Biochemist: An arginine juts from a helix in the middle of this site on PrtN, the Pseudoalteromonas pyocin activator protein, and we have an antibody Fv modelled against it.

The target is: MTANSDGSKDMYMLAEDFETQLLRLYGSPVLSGENLSTALGYSSLDAFRQAIHRKTVPVPLYTMENRRGRYAYVKDVADFLATMSHKQP

The starting Fv is: VH: EVQLVESGGGLVQPKGSLKLSCATSGFTFSDFKMHWVRQAPGKDLEWVARIGRKKDDGATYYAASVKDRITISRDDSQSMLYLEMNSLRSEDTAMYYCVREEKLGDDLFLDFWGQGTTLTVSS VL: EIQMTQTTSSLSASLGDRVTISCRASQDIDNFLNWYQQQPDGAVKLLIYYASNLQSGVPSRFSGSGSGTDYSLTITNLEQEDIATYFCQQDLEYPWTFGGGTKLEIK

Predicted starting complex, target first:
């Protein structure tokens, strides 16, 4: 990462690092409920549920045939987190 | 087997005080948010209060009709939920239910209800 | 605060019938809606959560549907044990509020 001046590769590696950490922490390629809420930085499940209703959750949410509730792919959360880190003014 | 058993109801005079209890068993009480819901005779169910888990800093929410007059509390070591009520009015006459909040992902629901305890505020 | 309305307060039906109980919210509640059964003795049981999900242990003859402001509970093949009052409830925002209930009676 340090020797590479290509910004696309730096972002890719950062997102991959987040993805690896999220997979280790949660043990699943998908996040839901309180785990998803925490990973996205919401203060509570109540706050996350309001964001779902207002459609302000910053990653795509999915439903699945035999699983209840909404979830996000760890990959999408990792990409979002990588994007957030470069937006510092 | 999940059990919620309310007690402490009875006949009370206006402006009196009462503390309701709910003994719980069959689950890890400290993992669940808990509620009180009441129903006056012939009336609708009314949500009264919620208390969060220890990891929620025990955060409480109250219905406007009872705010400032009641306190919801819990004792995780004894698996007990409480509702302390002061300045009782005739409109507080109701069946009071102890209720467990479960979650599945981001879905919330009140999955187990006690049989209730009756509070009657006389004239 | 969100008002929940069940315009039918009482409903009579025969064993084996199909009945539908309606519930309307004063604003869009985005399927944040649950259904409860209250027995004549006062015992309360969850039937449906998030508008259409059947709670564990509830017979499949119960189902929930709807979206936005309009929701329904359907009971098929009505049985004696279904004599009860049915309440809808929103959990989108506090205070959580209940409908007025629909009392189901067997002819």
């Amino acid at each position: 990462m340090t020797a590479n001046s290509d910004g696309s590769k730096d972002m890719y590696m950062l997102a991959e690092d987040f993805e690896t950490q999220l997979l280790r922490l949660y043990g699943s390629p998908v996040l839901s409920g309180e785990n998803l809420s925490t990973a996205l930085g919401y203060s509570s499940l109540d706050a996350f549920r309001q964001a779902i209703h207002r459609k302000t959750v910053p990653v795509p949410l999915y439903t699945m045939e035999n699983r209840r509730g909404r979830y996000a792919y760890v990959k999408d959360v990792a990409d979002f987190l990588a994007t957030m880190s470069h937006k510092q003014p | 087997e999940v059990q919620l058993v309310e007690s402490g109801g009875g006949l009370v005079q206006p402006k009196g005080s009462l503390k309701l209890s709910c003994a719980t068993s069959g689950f890890t009480f400290s993992d669940f948010k808990m509620h009180w819901v009441r129903q006056a005779p012939g009336k609708d169910l009314e949500w009264v209060a919620r208390i969060g888990r220890k990891k929620d800093d025990g955060a409480t929410y109250y219905a406007a009709s009872v705010k400032d007059r009641i306190t919801i509390s819990r004792d995780d070591s004894q698996s007990m939920l409480y509702l302390e009520m002061n300045s009782l009015r005739s409109e507080d006459t109701a069946m009071y239910y102890c209720v467990r909040e479960e979650k599945l992902g981001d879905d919330l629901f009140l999955d187990f209800w006690g049989q209730g305890t009756t509070l009657t505020v006389s004239s | 605060e969100i008002q929940m309305t069940q315009t039918t307060s009482s409903l009579s039906a025969s064993l084996g019938d199909r009945v539908t109980i309606s519930c309307r919210a004063s604003q869009d509640i985005d399927n944040f809606l649950n259904w409860y059964q209250q027995q004549p003795d006062g015992a309360v049981k969850l039937l449906i959560y998030y508008a259409s999900n059947l709670q564990s242990g509830v017979p499949s003859r119960f189902s929930g549907s709807g979206s936005g402001t309009d929701y329904s509970l359907t009971i098929t093949n009505l049985e004696q044990e279904d004599i009860a009052t049915y309440f809808c409830q929103q959990d989108l925002e506090y205070p959580w509020t209940f409908g007025g209930g629909t009392k189901l009676e067997i002819k």

How do they meet?

Structural biologist: That arginine is R49. I number each chain sequentially and mark the antibody's heavy and light chain residues HC and LC; unprefixed residues are the target's. R49 lies against HC L108 and LC F32 and forms a salt bridge with LC D91. Nearby, E34 and D46 face basic heavy chain residues, while a loop carrying R67, R68 and R70 runs past CDR-H3 and CDR-L2. All structures and outcomes here are computed, so each verdict reflects a predicted interface and no measured affinity.

Biochemist: What does HC L104F, in CDR-H3, do?

Structural biologist: It is predicted to be neutral. Phenylalanine rests against R68 just as leucine does, so the ring finds no new partner. The starting design remains the incumbent, our best so far.

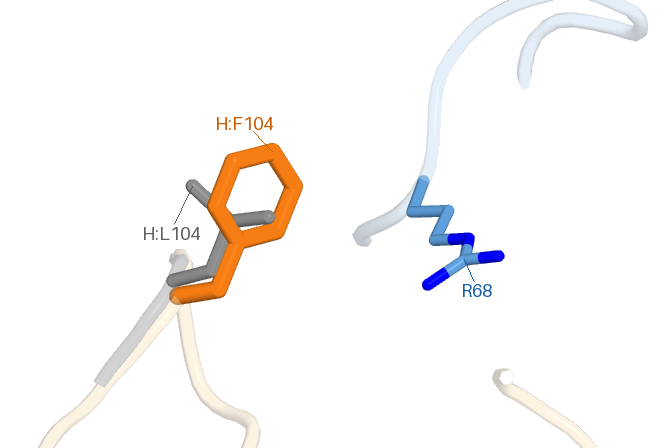
HC L104F beside R68, with the old side chain gray, the new one orange and target residues blue. Only one of the repeated predictions is pictured each time, with dashes for its possible hydrogen bonds; some don't hold up in repeat predictions, and the text doesn't count them.

Biochemist: And HC D106G together with LC L92F, in CDR-L3?

Structural biologist: That candidate scores far below the incumbent, with no reliable docking. In the incumbent, HC D106 forms a salt bridge with R70, hydrogen-bonds to its backbone, touches I52 and makes a main-chain hydrogen bond with R49. LC L92 sits against H53, with a main-chain hydrogen bond to Q50. This pair alone cannot tell us which change is responsible.

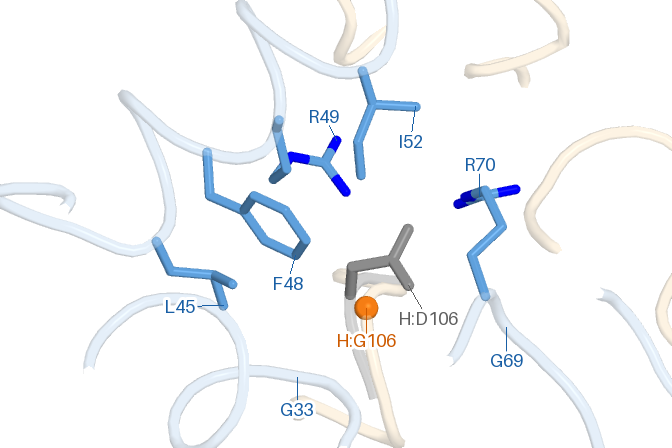
HC D106G near R49, I52 and R70, with the candidate overlaid on the earlier pose.

Biochemist: What about HC D106G by itself?

Structural biologist: Predicted affinity again falls steeply, and the pose is uncertain. Glycine suffices for the damage, leaving LC L92F unjudged. Removing the side chain probably empties the space by I52 and R70 and loosens the loop.

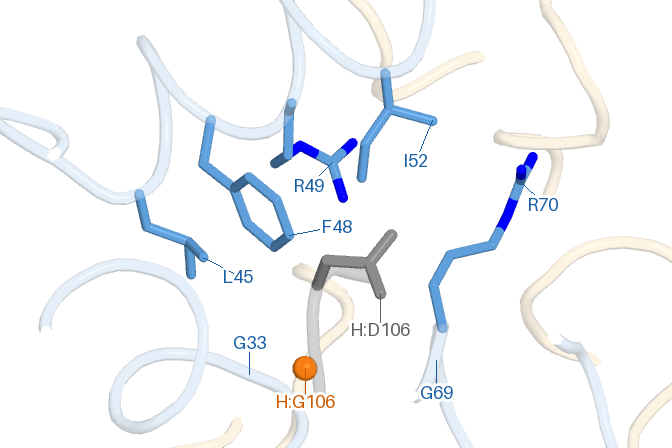
HC D106G alone, among R49, I52 and R70.

Biochemist: Suppose we combine HC D106L with LC F32W, in CDR-L1?

Structural biologist: The pair is predicted to be harmless, though no advance. Leucine gives up the bonds to R70 but keeps the main-chain bond to R49 and nestles against G33, L45 and F48. Tryptophan touches I52 as well as R49. LC D30 gains a hydrogen bond to H53, while HC D107 loses its salt bridge to R70. Nonpolar contact may be compensating for lost charge pairing, so aspartate is not indispensable here. The incumbent stays.

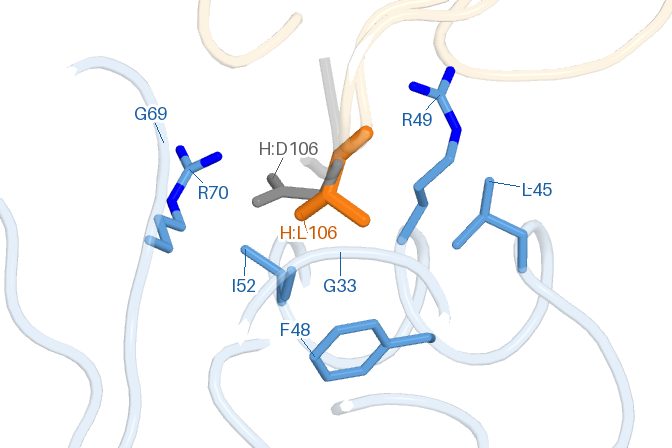
HC D106L surrounded by G33, L45, F48, R49 and R70.

Biochemist: How does HC D106R fare?

Structural biologist: It is predicted to be severely deleterious, and no convincing complex emerges. A long positive side chain replaces the acid between R49 and R70, so repulsion and crowding are plausible causes.

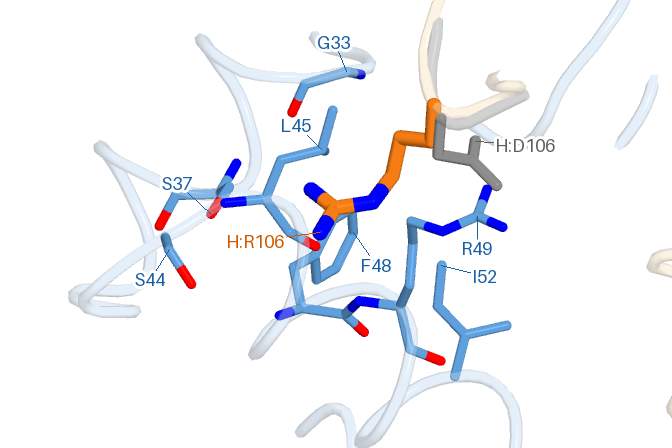
HC D106R overlaid on the earlier pose, near L45, F48 and R49.

Biochemist: What happens with HC L108D plus the framework change LC Y49D?

Structural biologist: The modelled interaction gets much weaker, leaving no trustworthy pose. Acids might seem to suit arginines, but HC L108 lies along R49, and LC Y49 both leans on and hydrogen-bonds to R68. Short carboxylates probably cannot replace those surfaces, although either change could be the culprit.

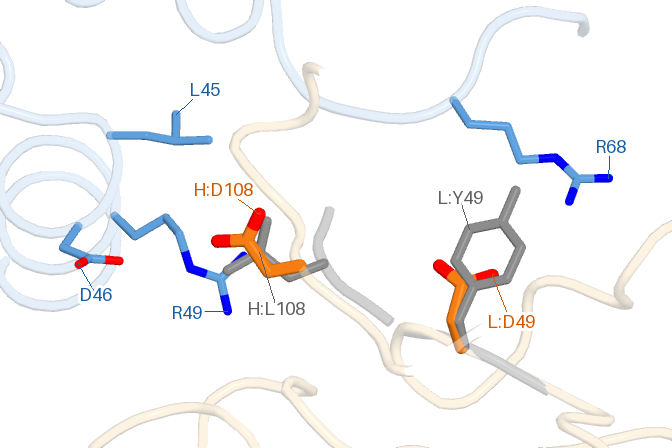
HC L108D and LC Y49D overlaid on the earlier pose, with D46, R49 and R68.

Biochemist: And HC L108I with LC N53I, in CDR-L2?

Structural biologist: This candidate scores level with the incumbent. HC I108 keeps R49 and reaches L45, while LC I53 touches R68 as asparagine does. A few contacts appear elsewhere too, without a net predicted gain, so neither change is kept.

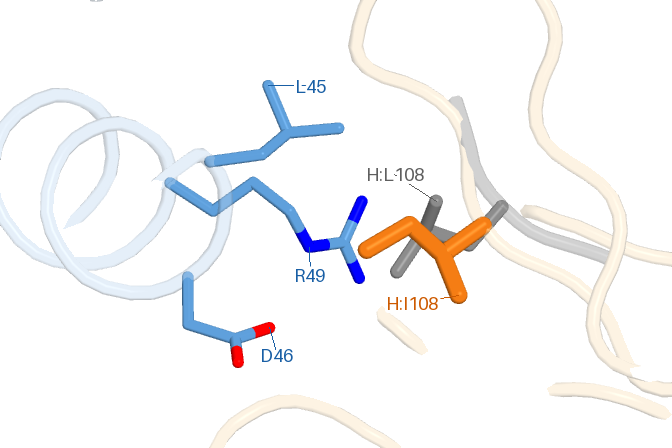
HC L108I beside L45, D46 and R49.

Biochemist: Over in CDR-H1, what of HC K33R?

Structural biologist: Predicted affinity rises. Lysine only grazes D46, whereas arginine forms a salt bridge with it, joining HC R50. The longer reach and broad guanidinium group probably explain this. HC K103 and HC L108 also settle against L45, although HC D107 loses its salt bridge to R70. This becomes the incumbent.

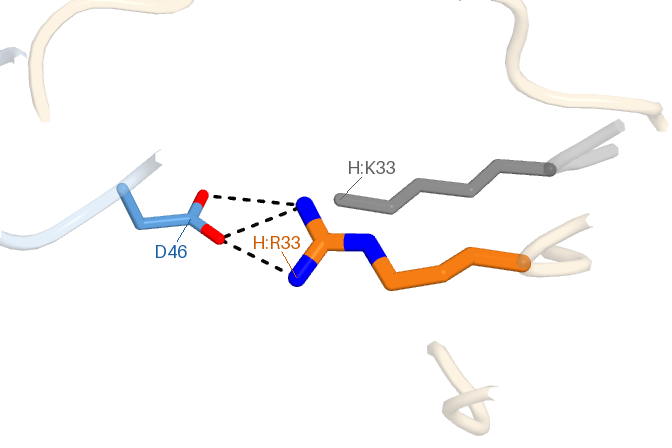
HC K33R next to D46.

Biochemist: What does the same swap do in CDR-H2, as HC K55R?

Structural biologist: It is predicted to be neutral and is not retained. Lysine hardly reaches E34, and arginine makes no lasting contact with the target.

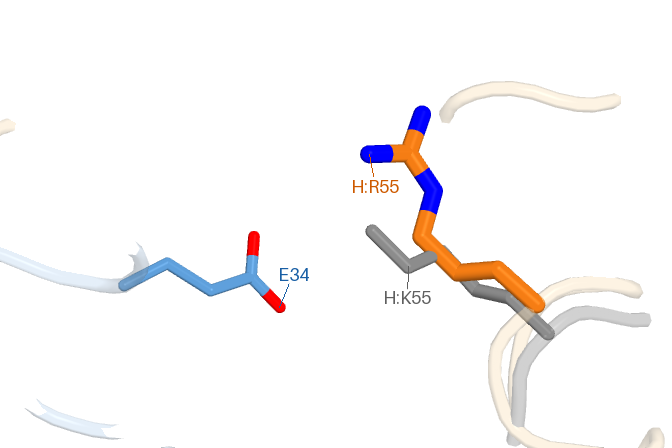
HC K55R in the vicinity of E34.

Biochemist: How about HC D106F with HC L108F?

Structural biologist: Together they are predicted to be very harmful. HC F106 spreads across S32, G33, F48, I52, G69 and R70, but forfeits the salt bridge and hydrogen bond to R70. HC F108 adds D46 to its neighbours L45 and R49. The rings may crowd the site or cover charges without pairing them; I cannot separate their effects. Touching more residues does not guarantee a better prediction.

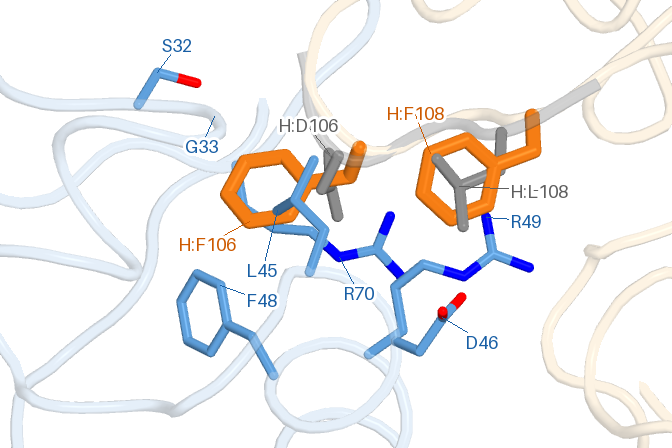
HC D106F and HC L108F among G33, D46, F48, R49 and R70.

Biochemist: What about HC D107L?

Structural biologist: That change is predicted to be beneficial. In the incumbent, the aspartate merely brushes R49 and R68. Leucine lies against R68 and G69, although some contacts with L45 and F48 fade elsewhere. An arginine has a hydrocarbon stem, and covering it seems more useful than holding an unpaired acid nearby. The new incumbent carries HC K33R and HC D107L.

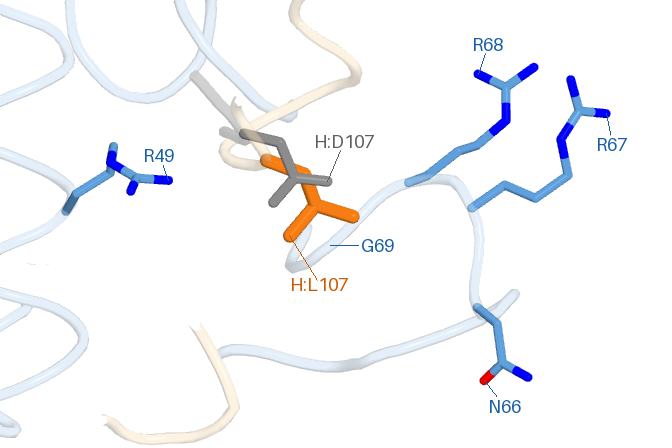
HC D107L near R49, R68 and G69.

Biochemist: On that background, what does HC K55R do?

Structural biologist: Predicted affinity again holds steady. Both side chains only skim E34, so the lysine stays.

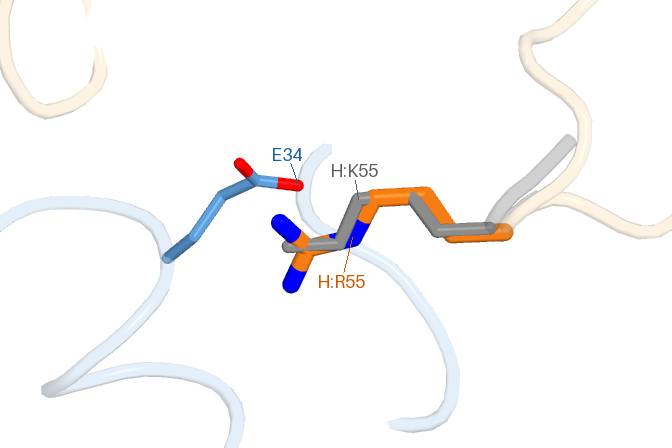
HC K55R and E34 on the updated background.

Biochemist: And LC D91N?

Structural biologist: It is predicted to be harmless, with no gain worth keeping. Asparagine preserves the main-chain bond to R49 and replaces the salt bridge with a hydrogen bond. A well-placed polar group apparently serves as well as a charge.

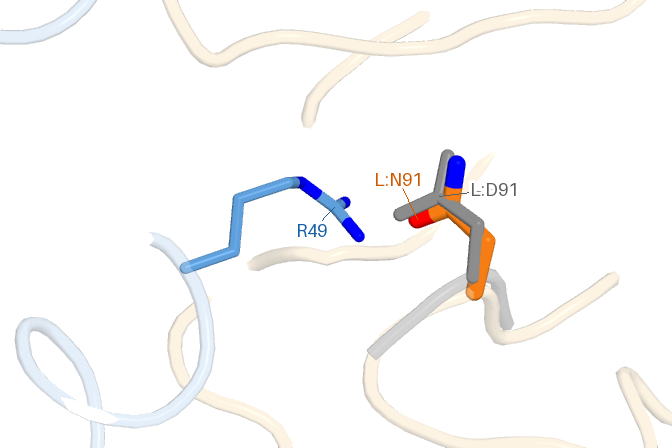
LC D91N facing R49.

Biochemist: What comes of HC R33D with HC L104Q?

Structural biologist: The candidate scores below the incumbent. HC D33 loses the salt bridge to D46 and finds no stable partner. HC Q104 keeps R68 but loses leucine's contact with R67, and the salt bridge between HC K103 and E34 disappears. The charge reversal is a natural suspect, given arginine's earlier benefit, but glutamine may contribute.

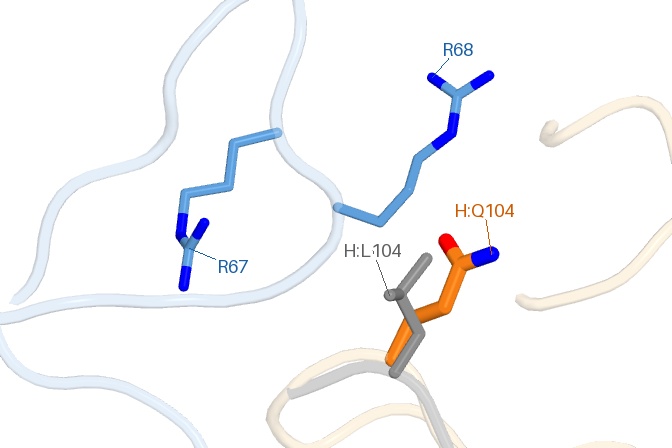
HC L104Q beside R67 and R68.

Biochemist: What about HC G105Y with LC F32W?

Structural biologist: The modelled interaction gets stronger. Where glycine scarcely meets the target, tyrosine lies against M64 and R68. Tryptophan keeps R49 and adds R70. LC Y50 now touches R67, and LC S52 hydrogen-bonds to it. Broad aromatic faces plausibly suit methionine and arginine, but neither change appears alone, so the credit belongs to the pair. Both enter the incumbent.

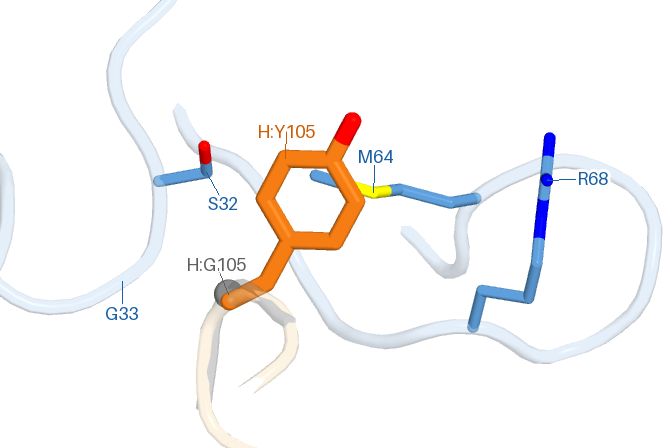
HC G105Y near S32, G33, M64 and R68.

Biochemist: And LC D30S?

Structural biologist: It is predicted to be neutral. Serine makes less contact with H53 but keeps the hydrogen bond, suggesting that the charge matters little. The incumbent stands.

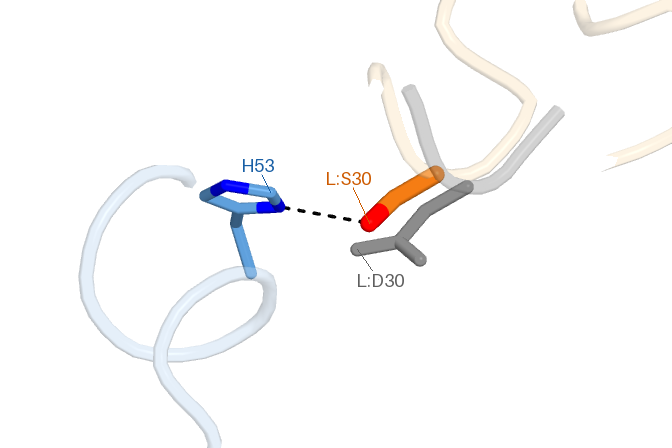
LC D30S next to H53.

Biochemist: Which design comes out best overall?

Structural biologist: The one carrying HC K33R, HC G105Y, HC D107L and LC F32W. It scores far above the start, and its interface is confidently predicted.

Its sequence is: VH: EVQLVESGGGLVQPKGSLKLSCATSGFTFSDFRMHWVRQAPGKDLEWVARIGRKKDDGATYYAASVKDRITISRDDSQSMLYLEMNSLRSEDTAMYYCVREEKLYDLLFLDFWGQGTTLTVSS VL: EIQMTQTTSSLSASLGDRVTISCRASQDIDNWLNWYQQQPDGAVKLLIYYASNLQSGVPSRFSGSGSGTDYSLTITNLEQEDIATYFCQQDLEYPWTFGGGTKLEIK

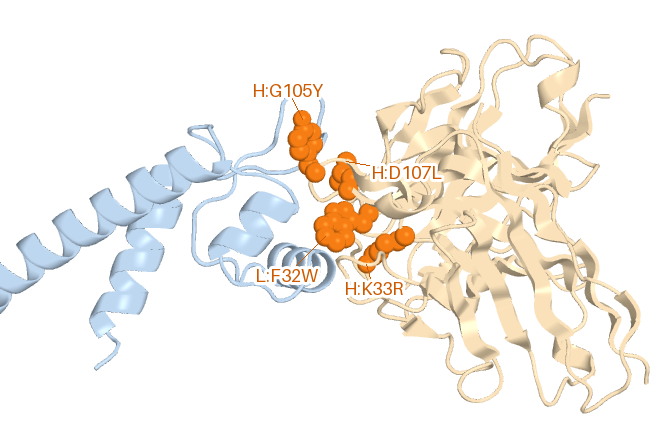
The final complex, with the target pale blue, the Fv pale orange and changed side chains as orange spheres.

Biochemist: So what does this target want from a binder?

Structural biologist: The predictions favor basic residues at its acidic patch: HC R33 and HC R50 for D46, and HC R53 and HC K103 for E34. Against its arginines they favor nonpolar or aromatic surface, from HC L104, HC L107 and HC L108, and from HC Y105 with LC W32. Specific polar partners complete the fit: HC D106 for R70, aspartate or asparagine at LC 91 for R49, and a hydrogen-bonding side chain at LC 30 for H53.

They disfavor glycine or arginine at HC 106, though leucine is tolerated there alongside LC W32. They also argue against paired phenylalanines at HC 106 and HC 108, paired acids at HC 108 and LC 49, and HC D33 with HC Q104. An opposite charge seems to help only where it actually reaches its partner.